Biochemist: We have a nanobody and its target, an SCP2 domain-containing protein from Bacillales.

The target sequence is MEEIKKLFTEIDGALKDNPEQVKGVQAVYQFNFHEDESTVFQLVLNGENSYTTEGKKESPDCTLTMLKEDFLAMAKGELNGTRAFMSGRLRIKGNMGLALKLQSILATYNQTKNL

The starting nanobody is QVQLVESGGGLVQPGGSLRLSCVASGFTYSPNVLYTSGWFRQAPGKEREGLSRIYSGEGAPTSYSDSVKGRFTISRDNAKNTVYLQMNSLKPEDTAVYYCARSEYNAISEREFEYWGQGTQVTVSS

Modelled complex:
């Protein structure tokens, strides 16, 4: 769980440092983990007011559920999100267009962060 | 609450065709929301097997089991909240109770489907 919490803190920092990547985007993403049903994280996109948080703060538009290690692998680019979706390792509920948009947004931040 | 009702089953001769329908009620269709629809069947004394599934959305991919690929076609009409199974070139071994199922997730296996119909009998016999 500490690695997951660190990752969301890192994403929160990136949203504040580089808000242009989410300009005009309004969506609430929720992340659930199979290993711990009581722990959830949210990514709330609202342009320059975007943030991440532990716990359910808003009603989600798109919910993603996976193993913690699969989430970490996806964040490192070691697990392909589309393949994980097709195999069922990544379970999605809700707005699929927002799920695709999230993948694009995160890819942009990964390039900016690490190039 | 979501309820699924199958129809279109019956008795047909080998080589014939049937079209099954699965009407969902108790939810509002939303074009951007993901759901998975699937068809399953269970012959007497056998385990239930998955036949086909389709995700919501235009141009969404479909999948088929090897036992029905090329003979069965899954489709949907979102305005009618209905999923279809067109069954062609029917064989006696296709005799079974056919079930439709739905999930609010991208379901792959049988246990991932949350909602199930009561089933409709298909009998292929001369």
């Amino acid at each position: 769980m500490e690695e997951i919490k660190k990752l969301f803190t890192e994403i929160d920092g990136a949203l504040k440092d580089n808000p242009e990547q989410v300009k005009g985007v309004q969506a609430v993403y929720q992340f659930n983990f199979h290993e711990d049903e009581s722990t959830v994280f949210q990514l709330v996109l609202n342009g320059e007011n975007s943030y991440t948080t532990e716990g359910k703060k808003e009603s989600p538009d798109c919910t993603l559920t996976m193993l913690k290690e699969d989430f970490l692998a996806m964040a490192k680019g070691e697990l392909n999100g589309t393949r994980a979706f097709m195999s069922g390792r990544l379970r999605i509920k809700g707005n699929m267009g927002l799920a695709l948009k999230l993948q694009s947004i995160l890819a942009t931040y990964n390039q900016t962060k690490n190039l | 609450q979501v309820q699924l009702v199958e129809s279109g089953g019956g008795l047909v001769q080998p080589g014939g065709s049937l079209r099954l329908s699965c009407v969902a009620s108790g939810f509002t269709y939303s074009p951007n929301v993901l759901y998975t629809s699937g068809w399953f069947r269970q012959a007497p004394g056998k385990e239930r097997e998955g036949l086909s599934r389709i995700y919501s959305g235009e141009g969404a991919p479909t999948s088929y089991s090897d036992s029905v690929k090329g003979r069965f076609t899954i489709s949907r009409d979102n305005a009618k909240n209905t999923v279809y199974l067109q069954m062609n070139s029917l064989k006696p071994e296709d005799t079974a109770v056919y079930y439709c199922a739905r999930s609010e997730y991208n379901a792959i296996s049988e246990r991932e489907f949350e909602y199930w119909g009561q089933g409709t009998q298909v009998t292929v016999s001369s």

How does it sit on the target?

Structural biologist: Every structure and binding outcome here is computed rather than measured. Residues are numbered sequentially along each chain, not by an antibody scheme.

In the nanobody's CDR1, Asn32 and Leu34 form backbone-to-backbone hydrogen bonds with target Met96 and Gly94, respectively. Binder Val33 rests against that glycine, and Leu34 also touches target Phe85 and Ile92. In CDR2, Tyr55 lies against target Phe85 and Met86.

In CDR3, Glu104 makes a salt bridge with target Lys93, Tyr105 covers target Arg91, Ile92 and Lys93, and Ile108 meets target Ser87. Binder Asn106 touches target Phe85 and hydrogen-bonds to the backbone of Phe85, Leu90 and Ile92. This design is our first incumbent, the best so far, against which a change is judged.

Biochemist: True or false: Y105M makes very little difference to predicted binding.

Structural biologist: True, so Tyr105 stays. Its ring lies across the target's strand residues Arg91, Ile92 and Lys93, whereas methionine only grazes Arg91 and Ile92. The contacts don't explain why that thinner coverage carries no clear cost.

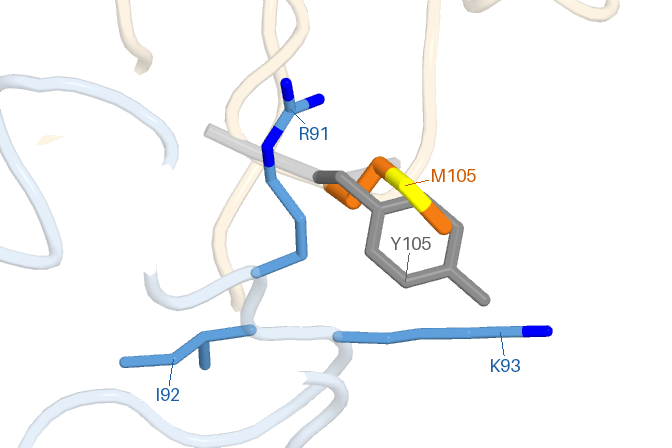
Y105M beside target Arg91, Ile92 and Lys93, with the old side chain gray, the new one orange and target residues blue. Here and below, any dashes link polar atoms that lie close in one sampled model; the text counts only contacts that most of the models share.

Biochemist: How does N106L compare with the incumbent?

Structural biologist: It is predicted to underperform by a wide margin, and Asn106 stays. Leucine is similar in size to asparagine but has no side-chain amide to hydrogen-bond with the target backbone at Phe85, Leu90 and Ile92. That loss is the likely cause, though the design has no reliable pose to inspect.

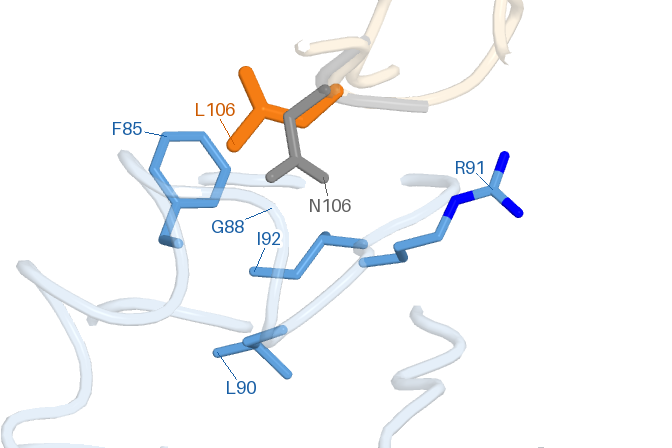
N106L laid onto the earlier design's pose, near target Phe85, Leu90 and Ile92.

Biochemist: So if I introduce Y105F, does binding go down?

Structural biologist: No, it is predicted to go up, and this design becomes the incumbent. Phenylalanine keeps the ring against target Arg91 and Lys93, although the contact with Ile92 goes. A ring without the hydroxyl may suit the hydrocarbon stems of those long side chains, but no new contact accounts for the gain.

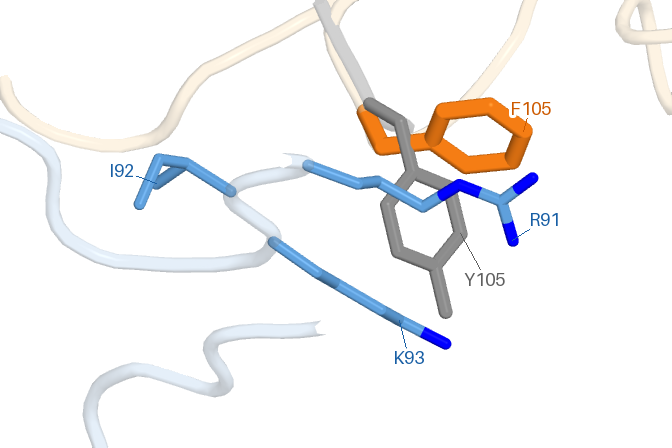
Y105F beside target Arg91, Ile92 and Lys93.

Biochemist: True or false: adding Y55F in CDR2 hardly alters predicted binding.

Structural biologist: False; predicted binding improves, and Phe55 is carried forward with Phe105. In the incumbent, unlike the starting design, Tyr55 has no consistent contact with the target. Phenylalanine settles against the target's helical Phe85 and Met86, a greasy surface that plausibly prefers a wholly nonpolar ring. Binder Ile108 also picks up contacts with target Ser87 and Gly88, so the benefit may extend beyond CDR2.

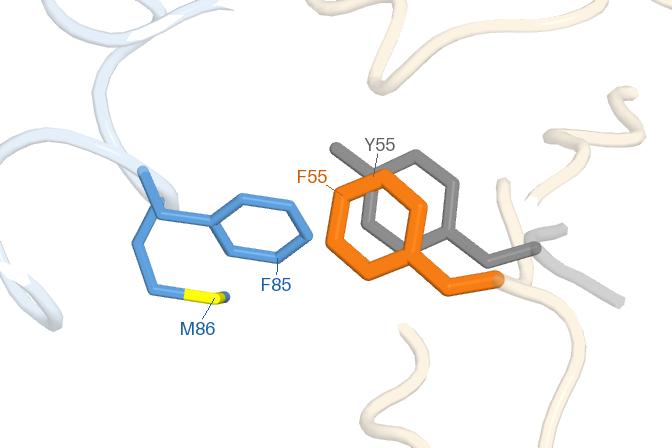
Y55F beside target Phe85 and Met86.

Biochemist: Evaluate N106W against the incumbent.

Structural biologist: It is expected to do far worse and is set aside. No trustworthy pose emerges. Binder Asn106 fits a small polar group against the target backbone, and a bulky indole probably cannot occupy that space or reproduce the hydrogen bonding.

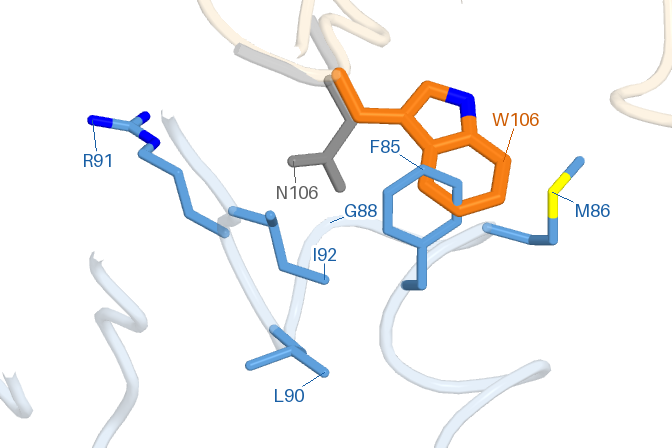
N106W laid onto the earlier design's pose, near target Phe85, Met86, Leu90 and Ile92.

Biochemist: If I put V33T into CDR1, does binding drop?

Structural biologist: No, it holds steady in the prediction, and Val33 stays. Valine rests on the target's loop residue Gly94, while the similarly shaped but more polar threonine only brushes it. That suggests this side-chain contact contributes little.

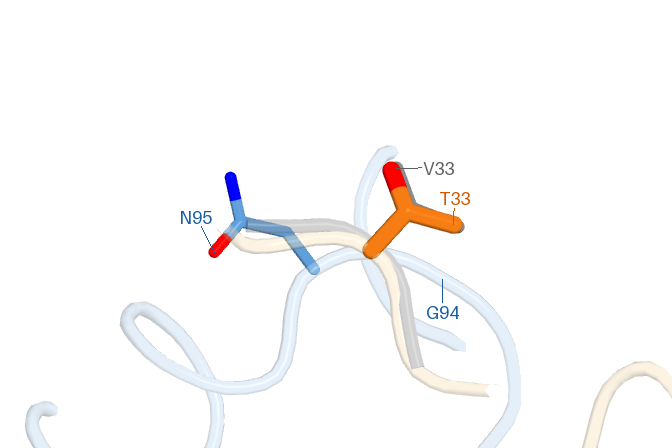
V33T beside target Gly94 and Asn95.

Biochemist: True or false: E104D leaves predicted binding much as it is.

Structural biologist: True, and Glu104 is retained. Aspartate keeps the negative charge but is one carbon shorter. It still touches target Lys93 without forming the salt bridge, so that bridge appears dispensable, perhaps because water competes well for these charges.

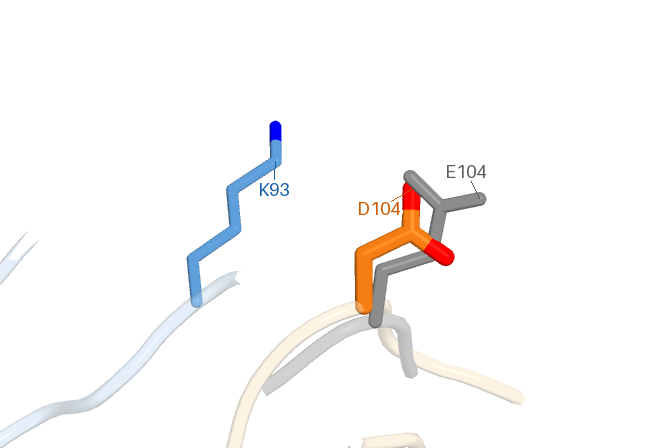
E104D beside target Lys93.

Biochemist: How does the binder fare with L34I?

Structural biologist: It probably matches the incumbent in predicted binding, so Leu34 remains. Like leucine in the incumbent, isoleucine contacts target Phe85, Ile92 and Met96 and keeps the backbone hydrogen bond with Gly94. Binder Val33 loses its contact with target Gly94, and binder Phe55 its contact with target Phe85, without an evident penalty. Either isomer seems able to cover this nonpolar patch.

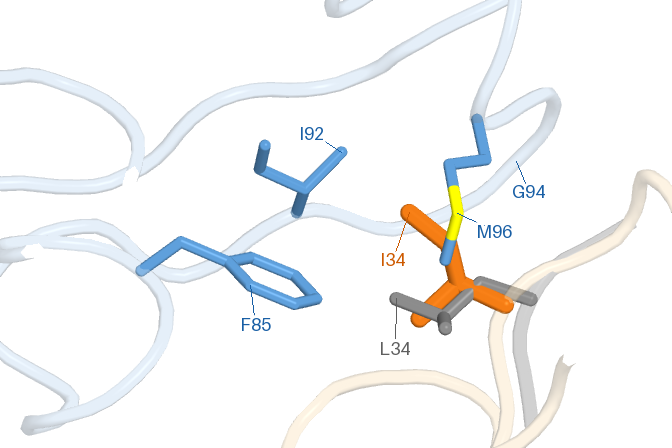
L34I among target Phe85, Ile92, Gly94 and Met96.

Biochemist: So if I introduce G57F, does binding go down?

Structural biologist: No, it is predicted to rise, and Phe57 joins Phe55 and Phe105 in the incumbent. Glycine at this CDR2 position has no side chain and no lasting contact with the target. The new ring reaches target Phe85 and Met96, both in helices. It probably helps by burying more of the hydrophobic surface that binder Leu34 already touches.

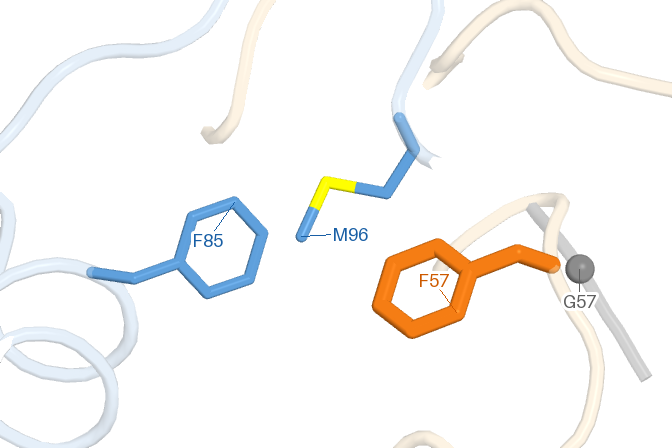
G57F beside target Phe85 and Met96.

Biochemist: True or false: with Phe57 in the binder, V33T has very little effect on predicted binding.

Structural biologist: True, and the change is not kept. Threonine again turns valine's contact with target Gly94 into a glancing one. The added ring in CDR2 doesn't seem to make this CDR1 position any more demanding.

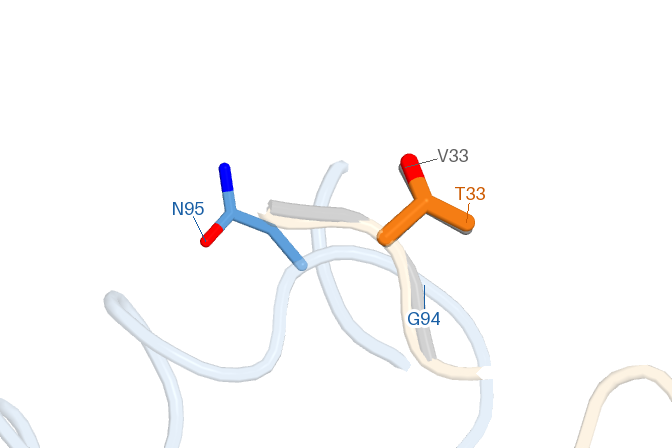
V33T with target Gly94 and Asn95.

Biochemist: Evaluate what I108Y does to this binder.

Structural biologist: It is expected to perform about as well as the incumbent, which keeps Ile108. Isoleucine in this part of CDR3 lies against target Ser87 and Gly88. Tyrosine instead contacts target Met86 and Gly88 and hydrogen-bonds to the backbone of Phe85, while binder Phe55 loses touch with target Met86. The gains and losses may cancel, so a new hydrogen bond need not mean a better design.

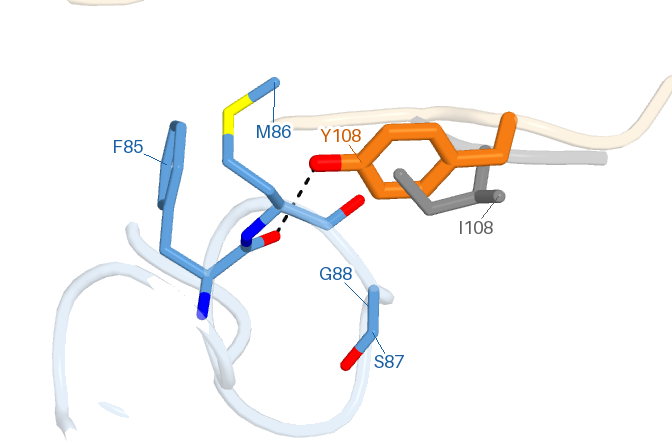
I108Y beside target Phe85, Met86, Ser87 and Gly88.

Biochemist: Does binding fall if I make E112R?

Structural biologist: Yes, predicted binding drops, so Glu112 stays. In the incumbent, this CDR3 glutamate forms a salt bridge with target Arg91. Arginine puts a positive charge close to that positive side chain, and binder Ile108 also loses its contact with target Gly88. Trading attraction for repulsion is the likely cause, although this design cannot separate the missing bridge from the added charge.

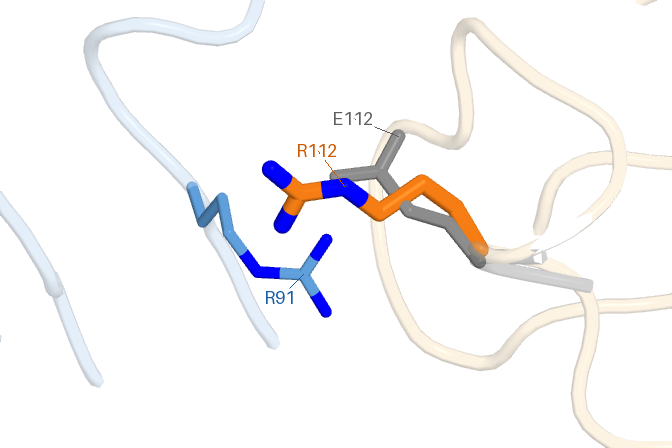
E112R beside target Arg91.

Biochemist: True or false: E104Q barely shifts predicted binding.

Structural biologist: True, and the incumbent stands. Glutamine has about the reach of glutamate without the charge, and it stays against target Lys93 while giving up the salt bridge. As with aspartate, the binder seems to manage without that pairing.

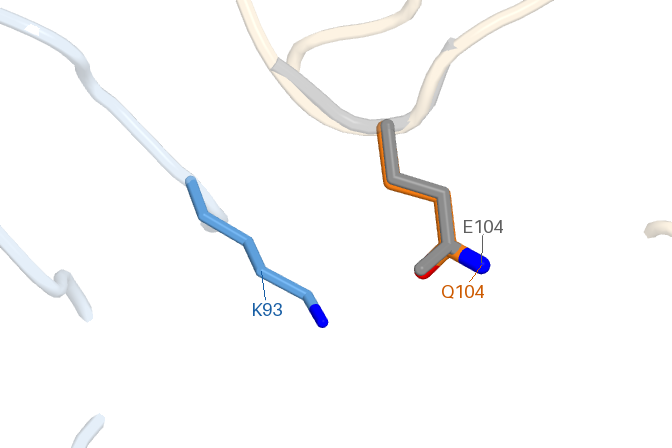
E104Q beside target Lys93.

Biochemist: How does V33Y measure up to the incumbent?

Structural biologist: The prediction puts them about level, and Val33 is retained. Tyrosine is much larger than valine, yet it simply rests on the same target residue, Gly94. The position apparently has room for a ring but offers it no additional partner.

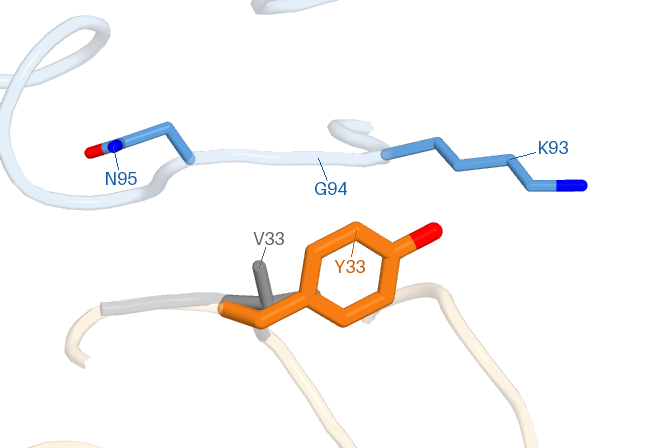
V33Y near target Lys93, Gly94 and Asn95.

Biochemist: So if I introduce E104D now that the binder has Phe57, does binding go down?

Structural biologist: No, it is predicted to hold steady, and Glu104 stays. Here aspartate loses the salt bridge and only skims target Ile92, Lys93 and Gly94. Even glutamate's close contact with that lysine therefore seems to matter little.

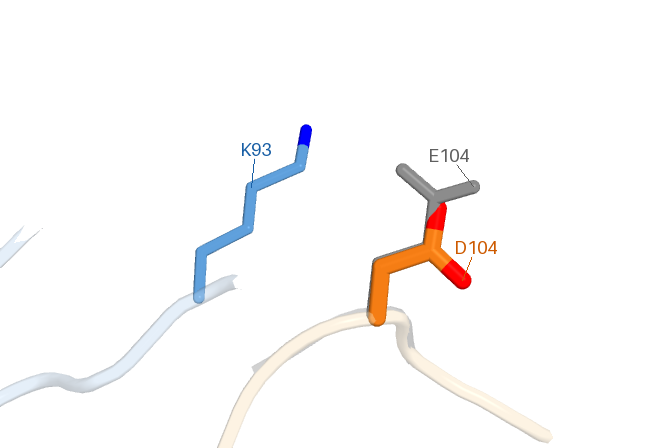
E104D with target Lys93.

Biochemist: True or false: N106I makes very little difference to predicted binding.

Structural biologist: False; predicted binding deteriorates sharply, and the change is dropped. Isoleucine's branched, nonpolar side chain cannot replace asparagine's hydrogen bonds to the target backbone around Phe85, Leu90 and Ile92. The design cannot be placed on the target with confidence, so that explanation remains an inference.

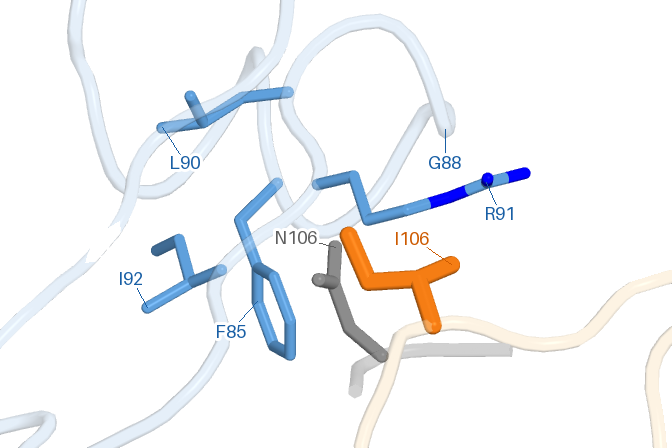
N106I laid onto the earlier design's pose, near target Phe85, Leu90 and Ile92.

Biochemist: Evaluate N106V against the incumbent.

Structural biologist: It is predicted to fall far short, and Asn106 remains. Again there is no dependable pose. Valine is compact, so excess bulk alone is unlikely to explain the results here. Leucine, tryptophan, isoleucine and valine all lack asparagine's amide, which can both donate and accept hydrogen bonds along the target backbone.

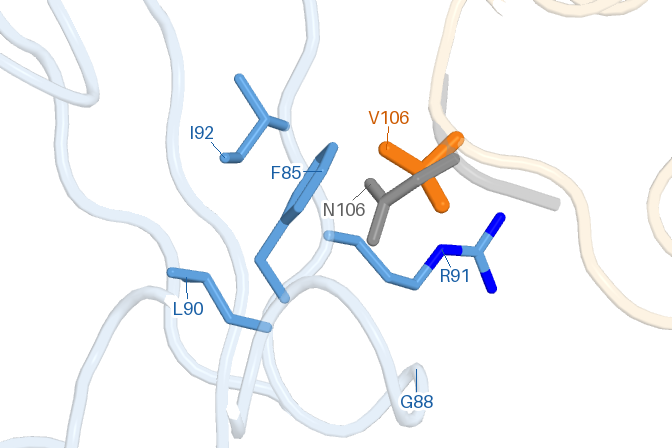
N106V laid onto the earlier design's pose, near target Phe85, Leu90 and Ile92.

Biochemist: If I introduce E104L, does binding weaken?

Structural biologist: No, modelled binding stays about the same, and Glu104 is kept. Leucine gives up the salt bridge with target Lys93 and makes only faint contact with Ile92, Lys93 and Gly94. Binder Val33 also slips off target Gly94. The position seems not to require a charged or even a polar side chain.

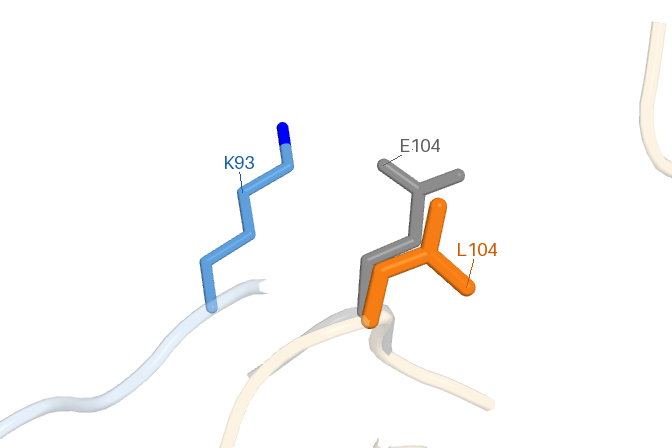
E104L beside target Lys93.

Biochemist: Which design comes out best overall?

Structural biologist: The one carrying Y55F, G57F and Y105F. Its predicted binding is far better than that of the starting design, and its interface is modelled with confidence.

Its sequence is QVQLVESGGGLVQPGGSLRLSCVASGFTYSPNVLYTSGWFRQAPGKEREGLSRIFSFEGAPTSYSDSVKGRFTISRDNAKNTVYLQMNSLKPEDTAVYYCARSEFNAISEREFEYWGQGTQVTVSS

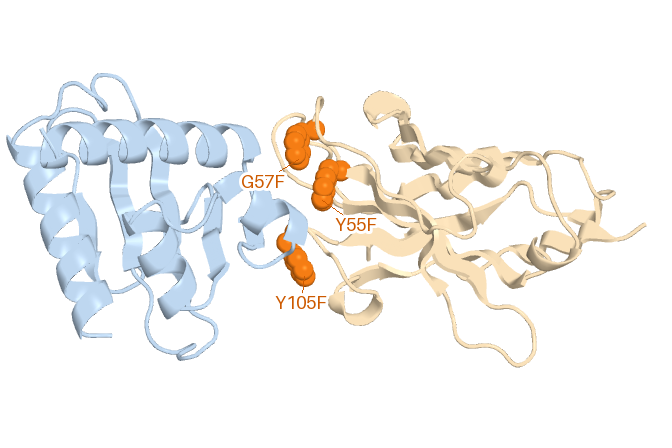
The whole final complex, with the target pale blue, the binder pale orange and the side chains from Y55F, G57F and Y105F as orange spheres.

Biochemist: What does this target want from a binder, then?

Structural biologist: The predictions favor backbone hydrogen bonding surrounded by nonpolar contact. Binder Asn106 is the most sensitive position tested, apparently because its small amide suits the target backbone at Phe85, Leu90 and Ile92. In CDR1, the backbones of Asn32 and Leu34 pair with target Met96 and Gly94.

Over the target's hydrophobic Phe85, Met86, Ile92 and Met96, the predictions favor phenylalanines at binder positions 55 and 57, with either leucine or isoleucine at 34. Binder Pro61 also rests on target Met86. Along the target's strand, they prefer binder Phe105 to tyrosine against Arg91 and Lys93, and favor the acidic Glu112 facing target Arg91.

Binder positions 33, 104 and 108 tolerate the changes tried without a predicted gain, so a visible contact is not always an important one. The things to avoid, on these predictions, are a positive charge at binder position 112 and, above all, an aliphatic or bulky aromatic side chain in place of Asn106.